# Fitting an antibody to a helical UPF0342 protein

An aspartate sits on one helix of this target, its negative charge flanked by a lysine, a glutamine and oily methionines. The target is the UPF0342 protein FC27_GL000006 from Lactobacillaceae, and the binder is an antibody Fv.

Target sequence: MNIYDSANKLEQDLRASTEVSDLKLAFEAVKANDLAYKLFDKVQNEQFALQQKQMQGQEITDDDVEQMHKLTDQLQNFQEITNLMEKEKKVDSMMQELNKIISKPIAEIYQC

Starting design: VH: QVQLVQSGAEVKKPGASVKVSCKAFGYSFFNPYIHWVRQAPGQGLEWVGWINPDNGNTNYAQKFQGRVTMTRDTSISTAYMELSRLRSDDTAVYYCARGRFLFEALAIWGQGTMVTVSS VL: DIQMTQSPSSVSASVGDRVTIACRASESLFFELNWYQQRPGKAPQLLIYAVDALDSGVPSRFSGSGSGTDFTLTINSLQPEDFATYYCQQFLMGRPTFGGGTKLEIK

The two are predicted to dock like this:
Amino acid sequence: MNIYDSANKLEQDLRASTEVSDLKLAFEAVKANDLAYKLFDKVQNEQFALQQKQMQGQEITDDDVEQMHKLTDQLQNFQEITNLMEKEKKVDSMMQELNKIISKPIAEIYQC
Amino acid sequence: QVQLVQSGAEVKKPGASVKVSCKAFGYSFFNPYIHWVRQAPGQGLEWVGWINPDNGNTNYAQKFQGRVTMTRDTSISTAYMELSRLRSDDTAVYYCARGRFLFEALAIWGQGTMVTVSS
Amino acid sequence: DIQMTQSPSSVSASVGDRVTIACRASESLFFELNWYQQRPGKAPQLLIYAVDALDSGVPSRFSGSGSGTDFTLTINSLQPEDFATYYCQQFLMGRPTFGGGTKLEIK
Repeated sequence: MNIYDSANKLEQDLRASTEVSDLKLAFEAVKANDLAYKLFDKVQNEQFALQQKQMQGQEITDDDVEQMHKLTDQLQNFQEITNLMEKEKKVDSMMQELNKIISKPIAEIYQC
Repeated sequence: QVQLVQSGAEVKKPGASVKVSCKAFGYSFFNPYIHWVRQAPGQGLEWVGWINPDNGNTNYAQKFQGRVTMTRDTSISTAYMELSRLRSDDTAVYYCARGRFLFEALAIWGQGTMVTVSS
Repeated sequence: DIQMTQSPSSVSASVGDRVTIACRASESLFFELNWYQQRPGKAPQLLIYAVDALDSGVPSRFSGSGSGTDFTLTINSLQPEDFATYYCQQFLMGRPTFGGGTKLEIK
């Protein structure tokens, strides 16, 4: 068994995990609420547009900030979006622990 | 665990430049951004900017725009912050830090680099 | 950029006490609120992210809460190692700003 066989097994286990499954279901719930999904999509589009401005060296204006705040403030009106964020916390925690495990052999070499 | 190790303390005169390094040890397949945060003596934390070392993209706090340059050398897993036209109020400890997977919370911090600007 | 206001600026308490630290944002936040602990002479350490999620290895006596513009860090049953300065931080639009800090002194 080589290291890449183990990595493929981990990918399968992640796909089957409660954390990833719950995240998938939470996102499907957002998609099922048209208003929530439209807001989610609009926020993502605005974030992408601002990222493109930054990459091109353009200044983020006060109007850009104000518009983003108005959109993000609306997110908390939707329980589906709040639930999505809660499931993202679980996935984030799992991925942090996986990184610690995977990094350990190399980190131990540099331990004082 | 991933560690960030920074270059040593620097003493500079006003008008000079300083370049601080931040070397990453260990693997991370998370959020690649390296943030720079400074802290003047007895003061709070102030964000300077970030660099994405994968593509070289940067974002600077407006206060530092035009004076700060962030770069990286991917062959040695090192990020750099250079601050030019130094003033006495640039005296601070400069930290590098890295975030979590899905959330931009600074989970891993370097030990800090003291930069002293005096005549 | 969003201004973060912390209160109190300092607090003195005894081991075993319950301490609360307030943080107010100039604009409403969703989940983009983090808390850091900084011991004297040390780099900051992440305590809480996304309002109420504990970073790995952080004791359960720490908790975060809040919504909108008002957020709170709570330390139940204060321990000697909790002597430090605490900072809140917003991270909306990838441009963080920090609160002014709250220094916790243990009697």

Every structure and binding verdict here comes from computation, not experiment. Binder residues carry H: or L: for the heavy or light chain and are numbered sequentially along each; residues without a prefix belong to the target.

At the start, the third heavy loop meets that aspartate, D92, while the light chain reaches across to L50 and H69. Each candidate is built on and compared with the working design, the best one so far.

## The first loops of both chains

What does H:Y27F + L:F31Y do? H:Y27 makes a backbone hydrogen bond to S103, and L:F31 rests against M85.

Result: Predicted binding is stronger, and both substitutions are kept. H:F27 lies against S103, while L:Y31 touches M85 and K89 and hydrogen-bonds to E86 and the backbone of T82. The added hydroxyl plausibly suits this polar rim, though either substitution could supply the gain.

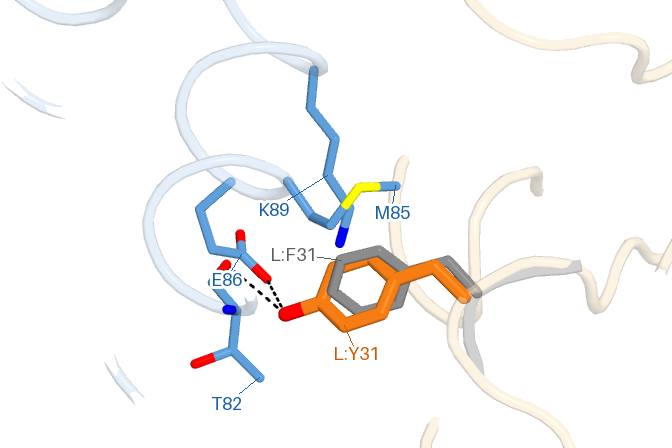
L:F31Y beside T82, M85, E86 and K89, with the old side chain gray, the new one orange and target residues blue. Each close-up shows one of several predicted models, with close polar atoms joined by dashes; the description keeps to bonds found in a majority of the models.

## The third loops and their neighbours

How does H:F101Y + H:F103K fare? H:F101 touches M95 and D92, bonding to the latter through its backbone, and H:F103 covers M85, E88, K89 and D92.

Result: This is expected to be a far weaker binder and is dropped. The model finds no reliable placement for it, so its contacts cannot be read. Lysine may be a poor replacement for a ring beside the positive K89.

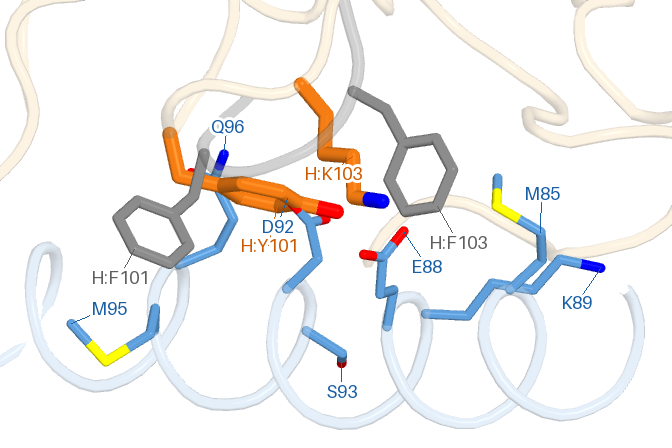
H:F101Y + H:F103K overlaid on the earlier pose, near M85, E88, K89, D92 and M95.

What follows from L:M93F + L:G94P? L:M93 touches L50 and M68, whereas L:G94 has no lasting target contact.

Result: The modelled interface improves, and this becomes the working design. L:F93 keeps both contacts and adds a backbone hydrogen bond to H69, while L:P94 meets V65. L:E27 also bonds to H69. The ring may fill this hydrophobic patch better, and proline may steady the loop.

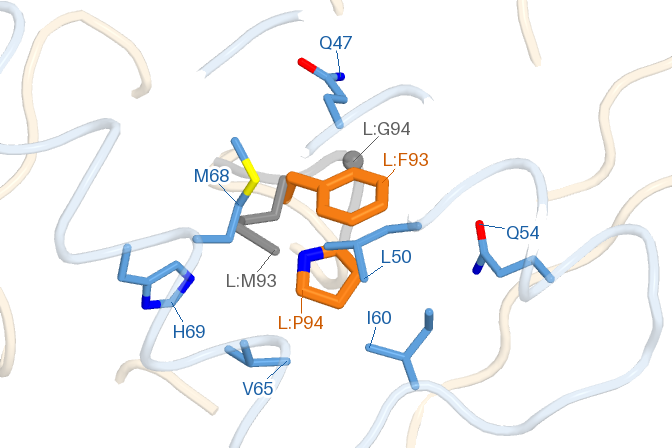
L:M93F + L:G94P among L50, V65, M68 and H69.

Does H:T58L + H:R100F help or hurt? H:T58 only grazes Q54; H:R100 lies against D92 and Q96, forming a salt bridge with D92.

Result: The pair is expected to hurt greatly and is set aside. H:F100 retains Q96 but loses D92, and H:L58 has no stable contact. H:F101 also leaves M95. Loss of the charge pair is the likeliest cause.

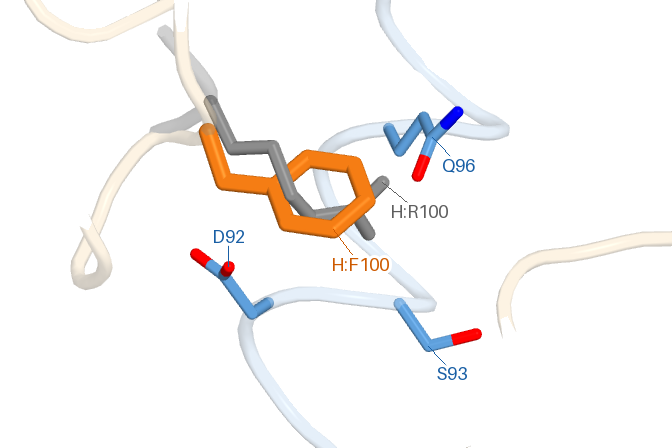
H:R100F next to D92, S93 and Q96.

What about H:N57V + H:F103L? In the working design, H:N57 touches M55 and H:F103 lies over E88, K89 and D92.

Result: Predicted binding is weaker, so neither is kept. Both new residues retain those neighbours, and H:L103 adds a backbone bond to D92, but L:Y49 loses its bond to D92 and H:Q1 its bond to S103. Leucine may cover the helix less fully than a flat ring.

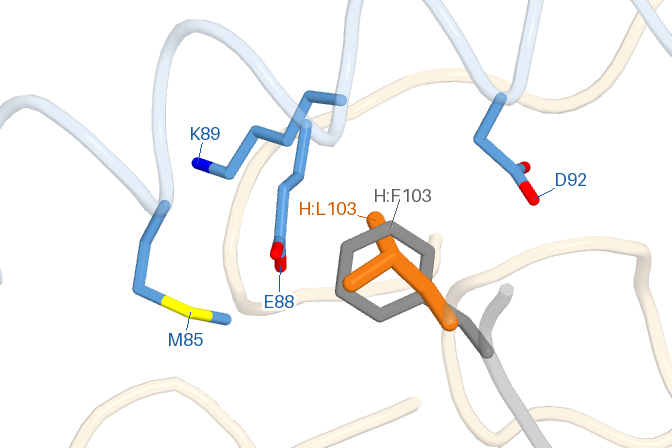
H:F103L with M85, E88, K89 and D92.

## The first and second loops

How does the interface respond to H:S28G + H:N59I? H:S28 just brushes N99, as H:N59 does Q54.

Result: Predicted binding is about the same, and the working design stands. H:G28 still skims N99, and H:I59 settles against Q51, Q54 and I60. Losses elsewhere, including the contact of H:N57 with M55, may offset the new packing.

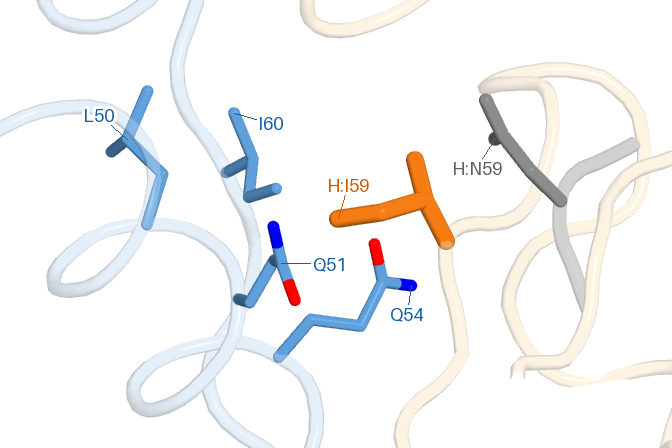
H:N59I alongside L50, Q51, Q54 and I60.

What happens with L:Y31E + L:D52E? L:Y31 rests on M85, and L:D52 forms a salt bridge with K89 while sitting near the like-charged E86.

Result: The modelled interface deteriorates, and the pair is discarded. Both glutamates form salt bridges with K89 and L:E31 still touches M85, but L:L29 loses a backbone bond to Q76. A second acid sharing one lysine may not repay the loss of an aromatic ring.

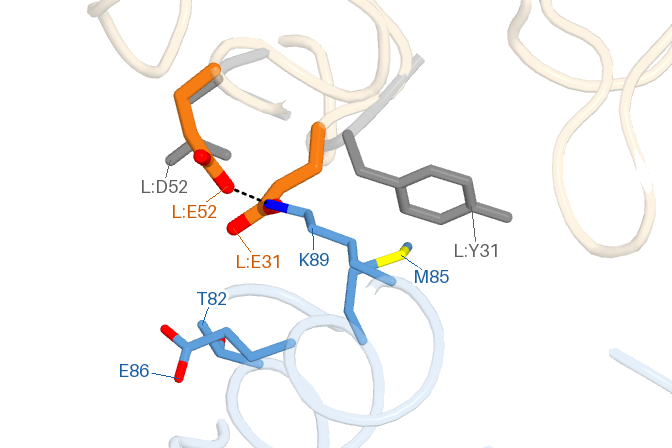
L:Y31E + L:D52E facing T82, M85, E86 and K89.

## Light-chain positions away from the target

What comes of L:E32T + L:P96L? Neither original residue makes sustained contact with the target.

Result: This is expected to be a stronger binder, and both substitutions carry forward. The new residues make no steady contact either. Elsewhere, H:Q3 gains C112, H:F27 gains I102 and H:N57 gains Q54, while light-chain backbone bonds to Q76 and K89 disappear. Direct contacts do not explain the gain; a shift in loop shape or chain pairing might.

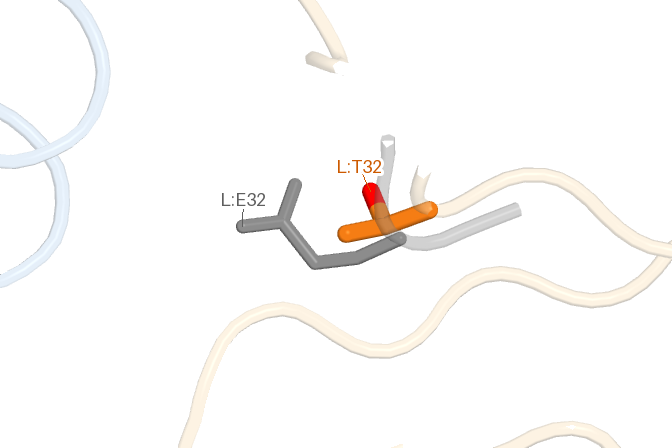
L:E32T, with no target residue near enough to draw.

## The D92 helix and the surrounding rim

Where does H:L102I + H:F103Y lead? H:L102 touches E88, V91 and D92, with a backbone bond to D92, and H:F103 spans M85, E88, K89 and D92.

Result: Predicted binding is much weaker, and the working design is unchanged. H:I102 loses V91, while H:Y103 bonds to the backbone of M85 but no longer rests against M85 or E88. The fit here seems tight enough that a moved branch or an added hydroxyl matters.

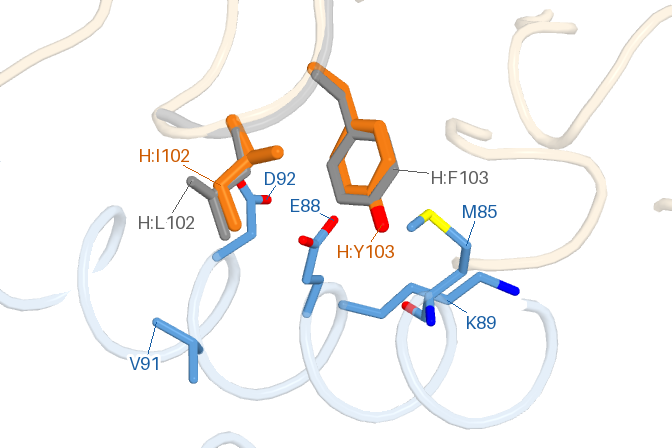
H:L102I + H:F103Y against M85, E88, K89, V91 and D92.

How does H:F27L + H:N57D compare? H:F27 leans on I102; H:N57 touches Q54 and bonds to the backbone of Q51.

Result: These substitutions are expected to hurt and are left behind. H:L27 trades I102 for a backbone bond to S103, and H:D57 merely brushes M55. Aspartate lacks asparagine's hydrogen-bond donor, which may add to the cost of the lost packing.

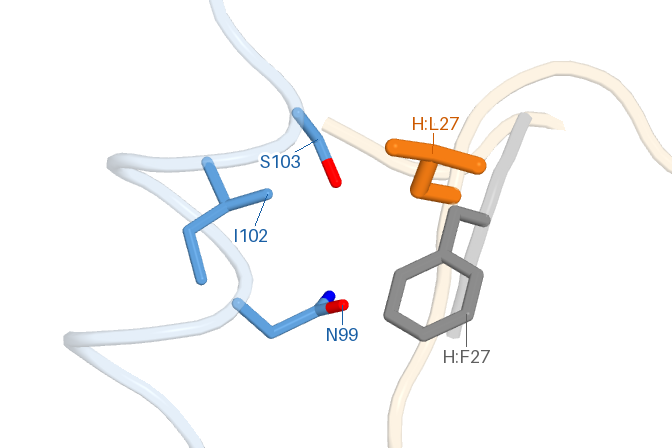
H:F27L near N99, I102 and S103.

What is the effect of H:R100H + L:Y49N? H:R100 contacts Q96 and pairs its charge with D92. L:Y49 lies against D92, bonding to it and to the backbone of K89.

Result: The modelled interface deteriorates sharply, so both are dropped. Each new residue hydrogen-bonds to D92, but the salt bridge and tyrosine packing vanish, and H:L102 leaves V91. Neutral hydrogen bonds apparently cannot replace that arrangement.

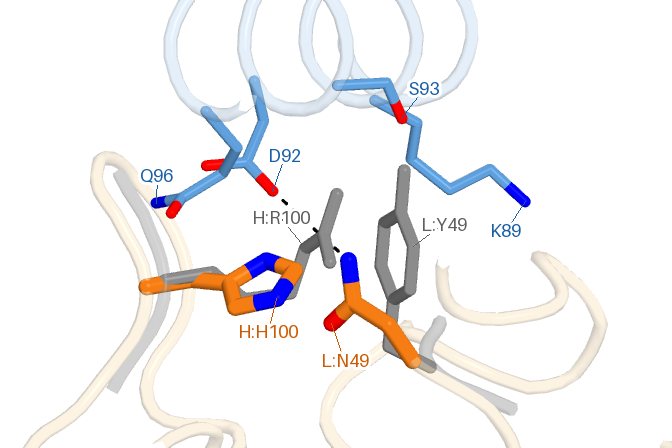
H:R100H + L:Y49N around K89, D92, S93 and Q96.

Which way does H:F27T + H:T58H go? H:F27 contacts I102, and H:T58 bonds to Q54 through its own backbone.

Result: The candidate is expected to be a weaker binder and is not adopted. H:H58 preserves the backbone bond, but H:T27 loses I102 and only skims N99 and S103. H:Q3 also leaves C112. Threonine is probably too short to stand in for the ring.

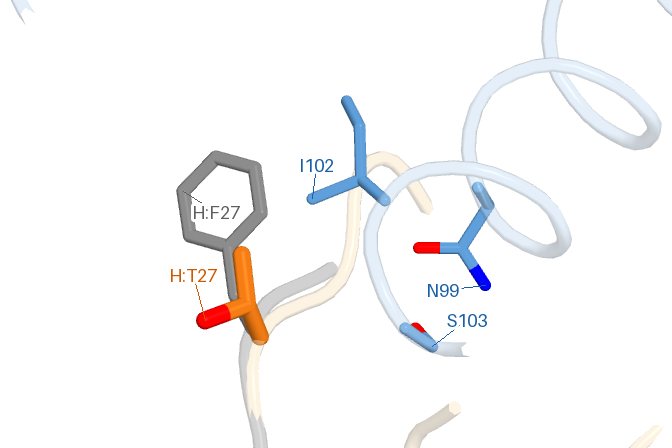
H:F27T beside N99, I102 and S103.

What does H:R100Y + L:F30M bring? H:R100 holds the D92 salt bridge and touches Q96, while L:F30 nestles among L75, Q76, I81 and M85.

Result: Predicted binding is far weaker, and neither substitution stays. No dependable pose emerges to explain why. The result fits the other losses of the arginine, though removing the light-chain ring could also contribute.

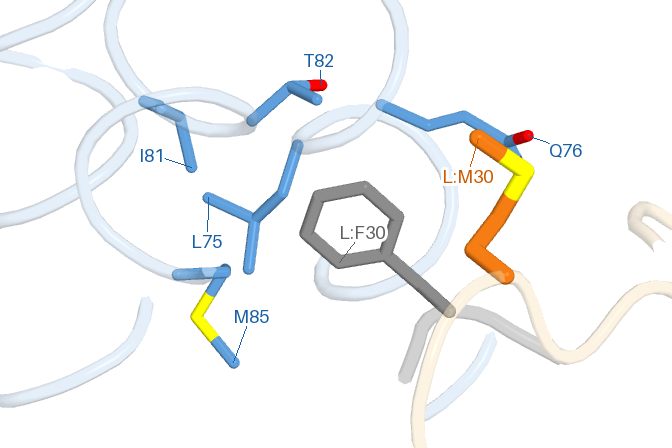
L:F30M overlaid on the earlier pose, among L75, Q76, I81, T82 and M85.

How does H:F27Y + L:F93L turn out? H:F27 sits on I102; L:F93 touches Q47 and L50 and makes a backbone bond to H69.

Result: The pair is expected to hurt, leaving the working design in place. H:Y27 exchanges I102 for a backbone bond to S103. L:L93 scarcely reaches L50 and M68, and both it and L:E27 lose their bonds to H69. Leucine may be too small here, and a hydroxyl may draw the heavy-chain ring away from I102.

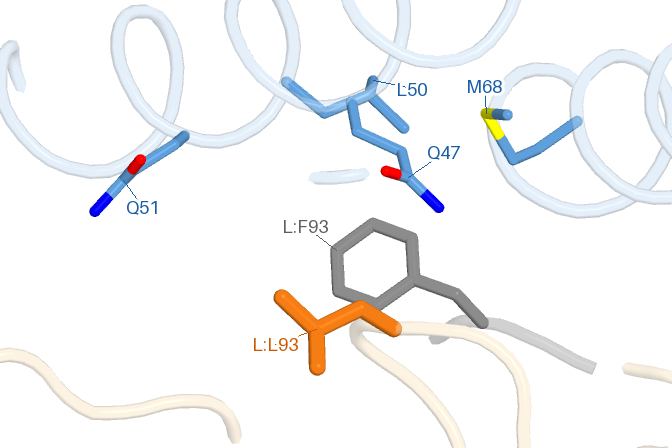
L:F93L with Q47, L50, Q51 and M68.

What changes with H:F27S + H:L102N? H:F27 meets I102, and H:L102 lies across E88, V91 and D92.

Result: The modelled interface deteriorates, and the candidate is set aside. Only backbone bonds remain at these positions, from H:S27 to S103 and from H:N102 to D92, and H:F29 loses N99. These polar side chains probably sacrifice useful hydrophobic packing.

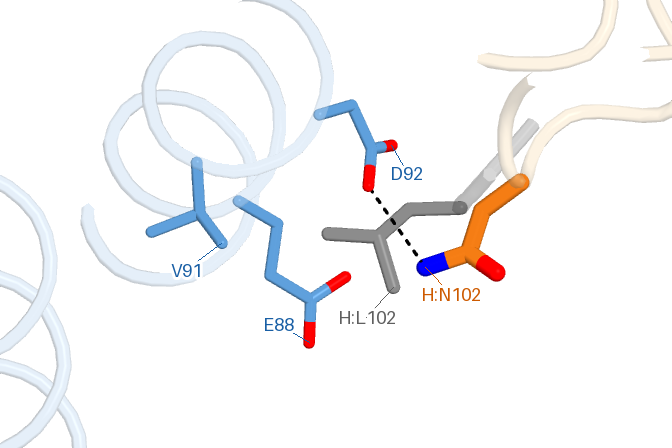
H:L102N next to E88, V91 and D92.

## The whole interface

The best design overall carries H:Y27F + L:F31Y + L:E32T + L:M93F + L:G94P + L:P96L. Its predicted binding is far stronger than the starting design's, and its interface is modelled with confidence.

Final design: VH: QVQLVQSGAEVKKPGASVKVSCKAFGFSFFNPYIHWVRQAPGQGLEWVGWINPDNGNTNYAQKFQGRVTMTRDTSISTAYMELSRLRSDDTAVYYCARGRFLFEALAIWGQGTMVTVSS VL: DIQMTQSPSSVSASVGDRVTIACRASESLFYTLNWYQQRPGKAPQLLIYAVDALDSGVPSRFSGSGSGTDFTLTINSLQPEDFATYYCQQFLFPRLTFGGGTKLEIK

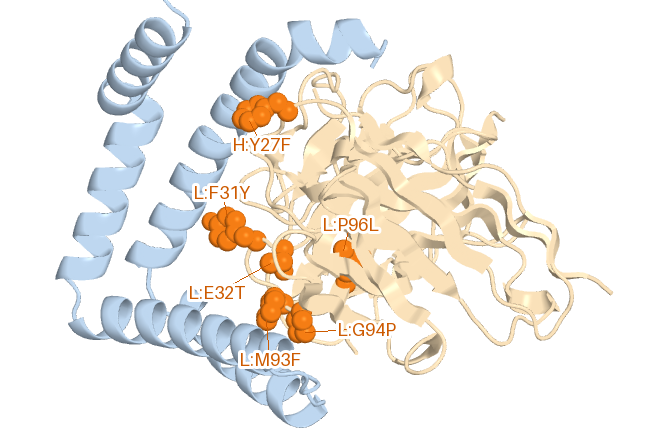
The final complex, with the target pale blue, the binder pale orange and side chains that differ from the start as orange spheres.

Because substitutions come in pairs, preferences at single positions are inferences. Around D92, the predictions favor a positive arginine at H:100, hydrophobic H:F101, H:L102 and H:F103, and a tyrosine at L:49 that both packs and hydrogen-bonds.

Farther out, they favor phenylalanine at H:27 against I102, at L:30 against L75 and M85, and at L:93 against L50, with proline at L:94. The polar rim appears to suit the hydrogen-bond donors L:Y31 and H:N57, while L:T32 and L:L96 seem to help indirectly as a pair.

The predictions argue against removing the charge partner of D92, trading these rings for smaller or charged side chains, and assuming that a conservative substitution at H:101 to H:103 is harmless. On this target, a new hydrogen bond or salt bridge seldom appears to repay lost packing.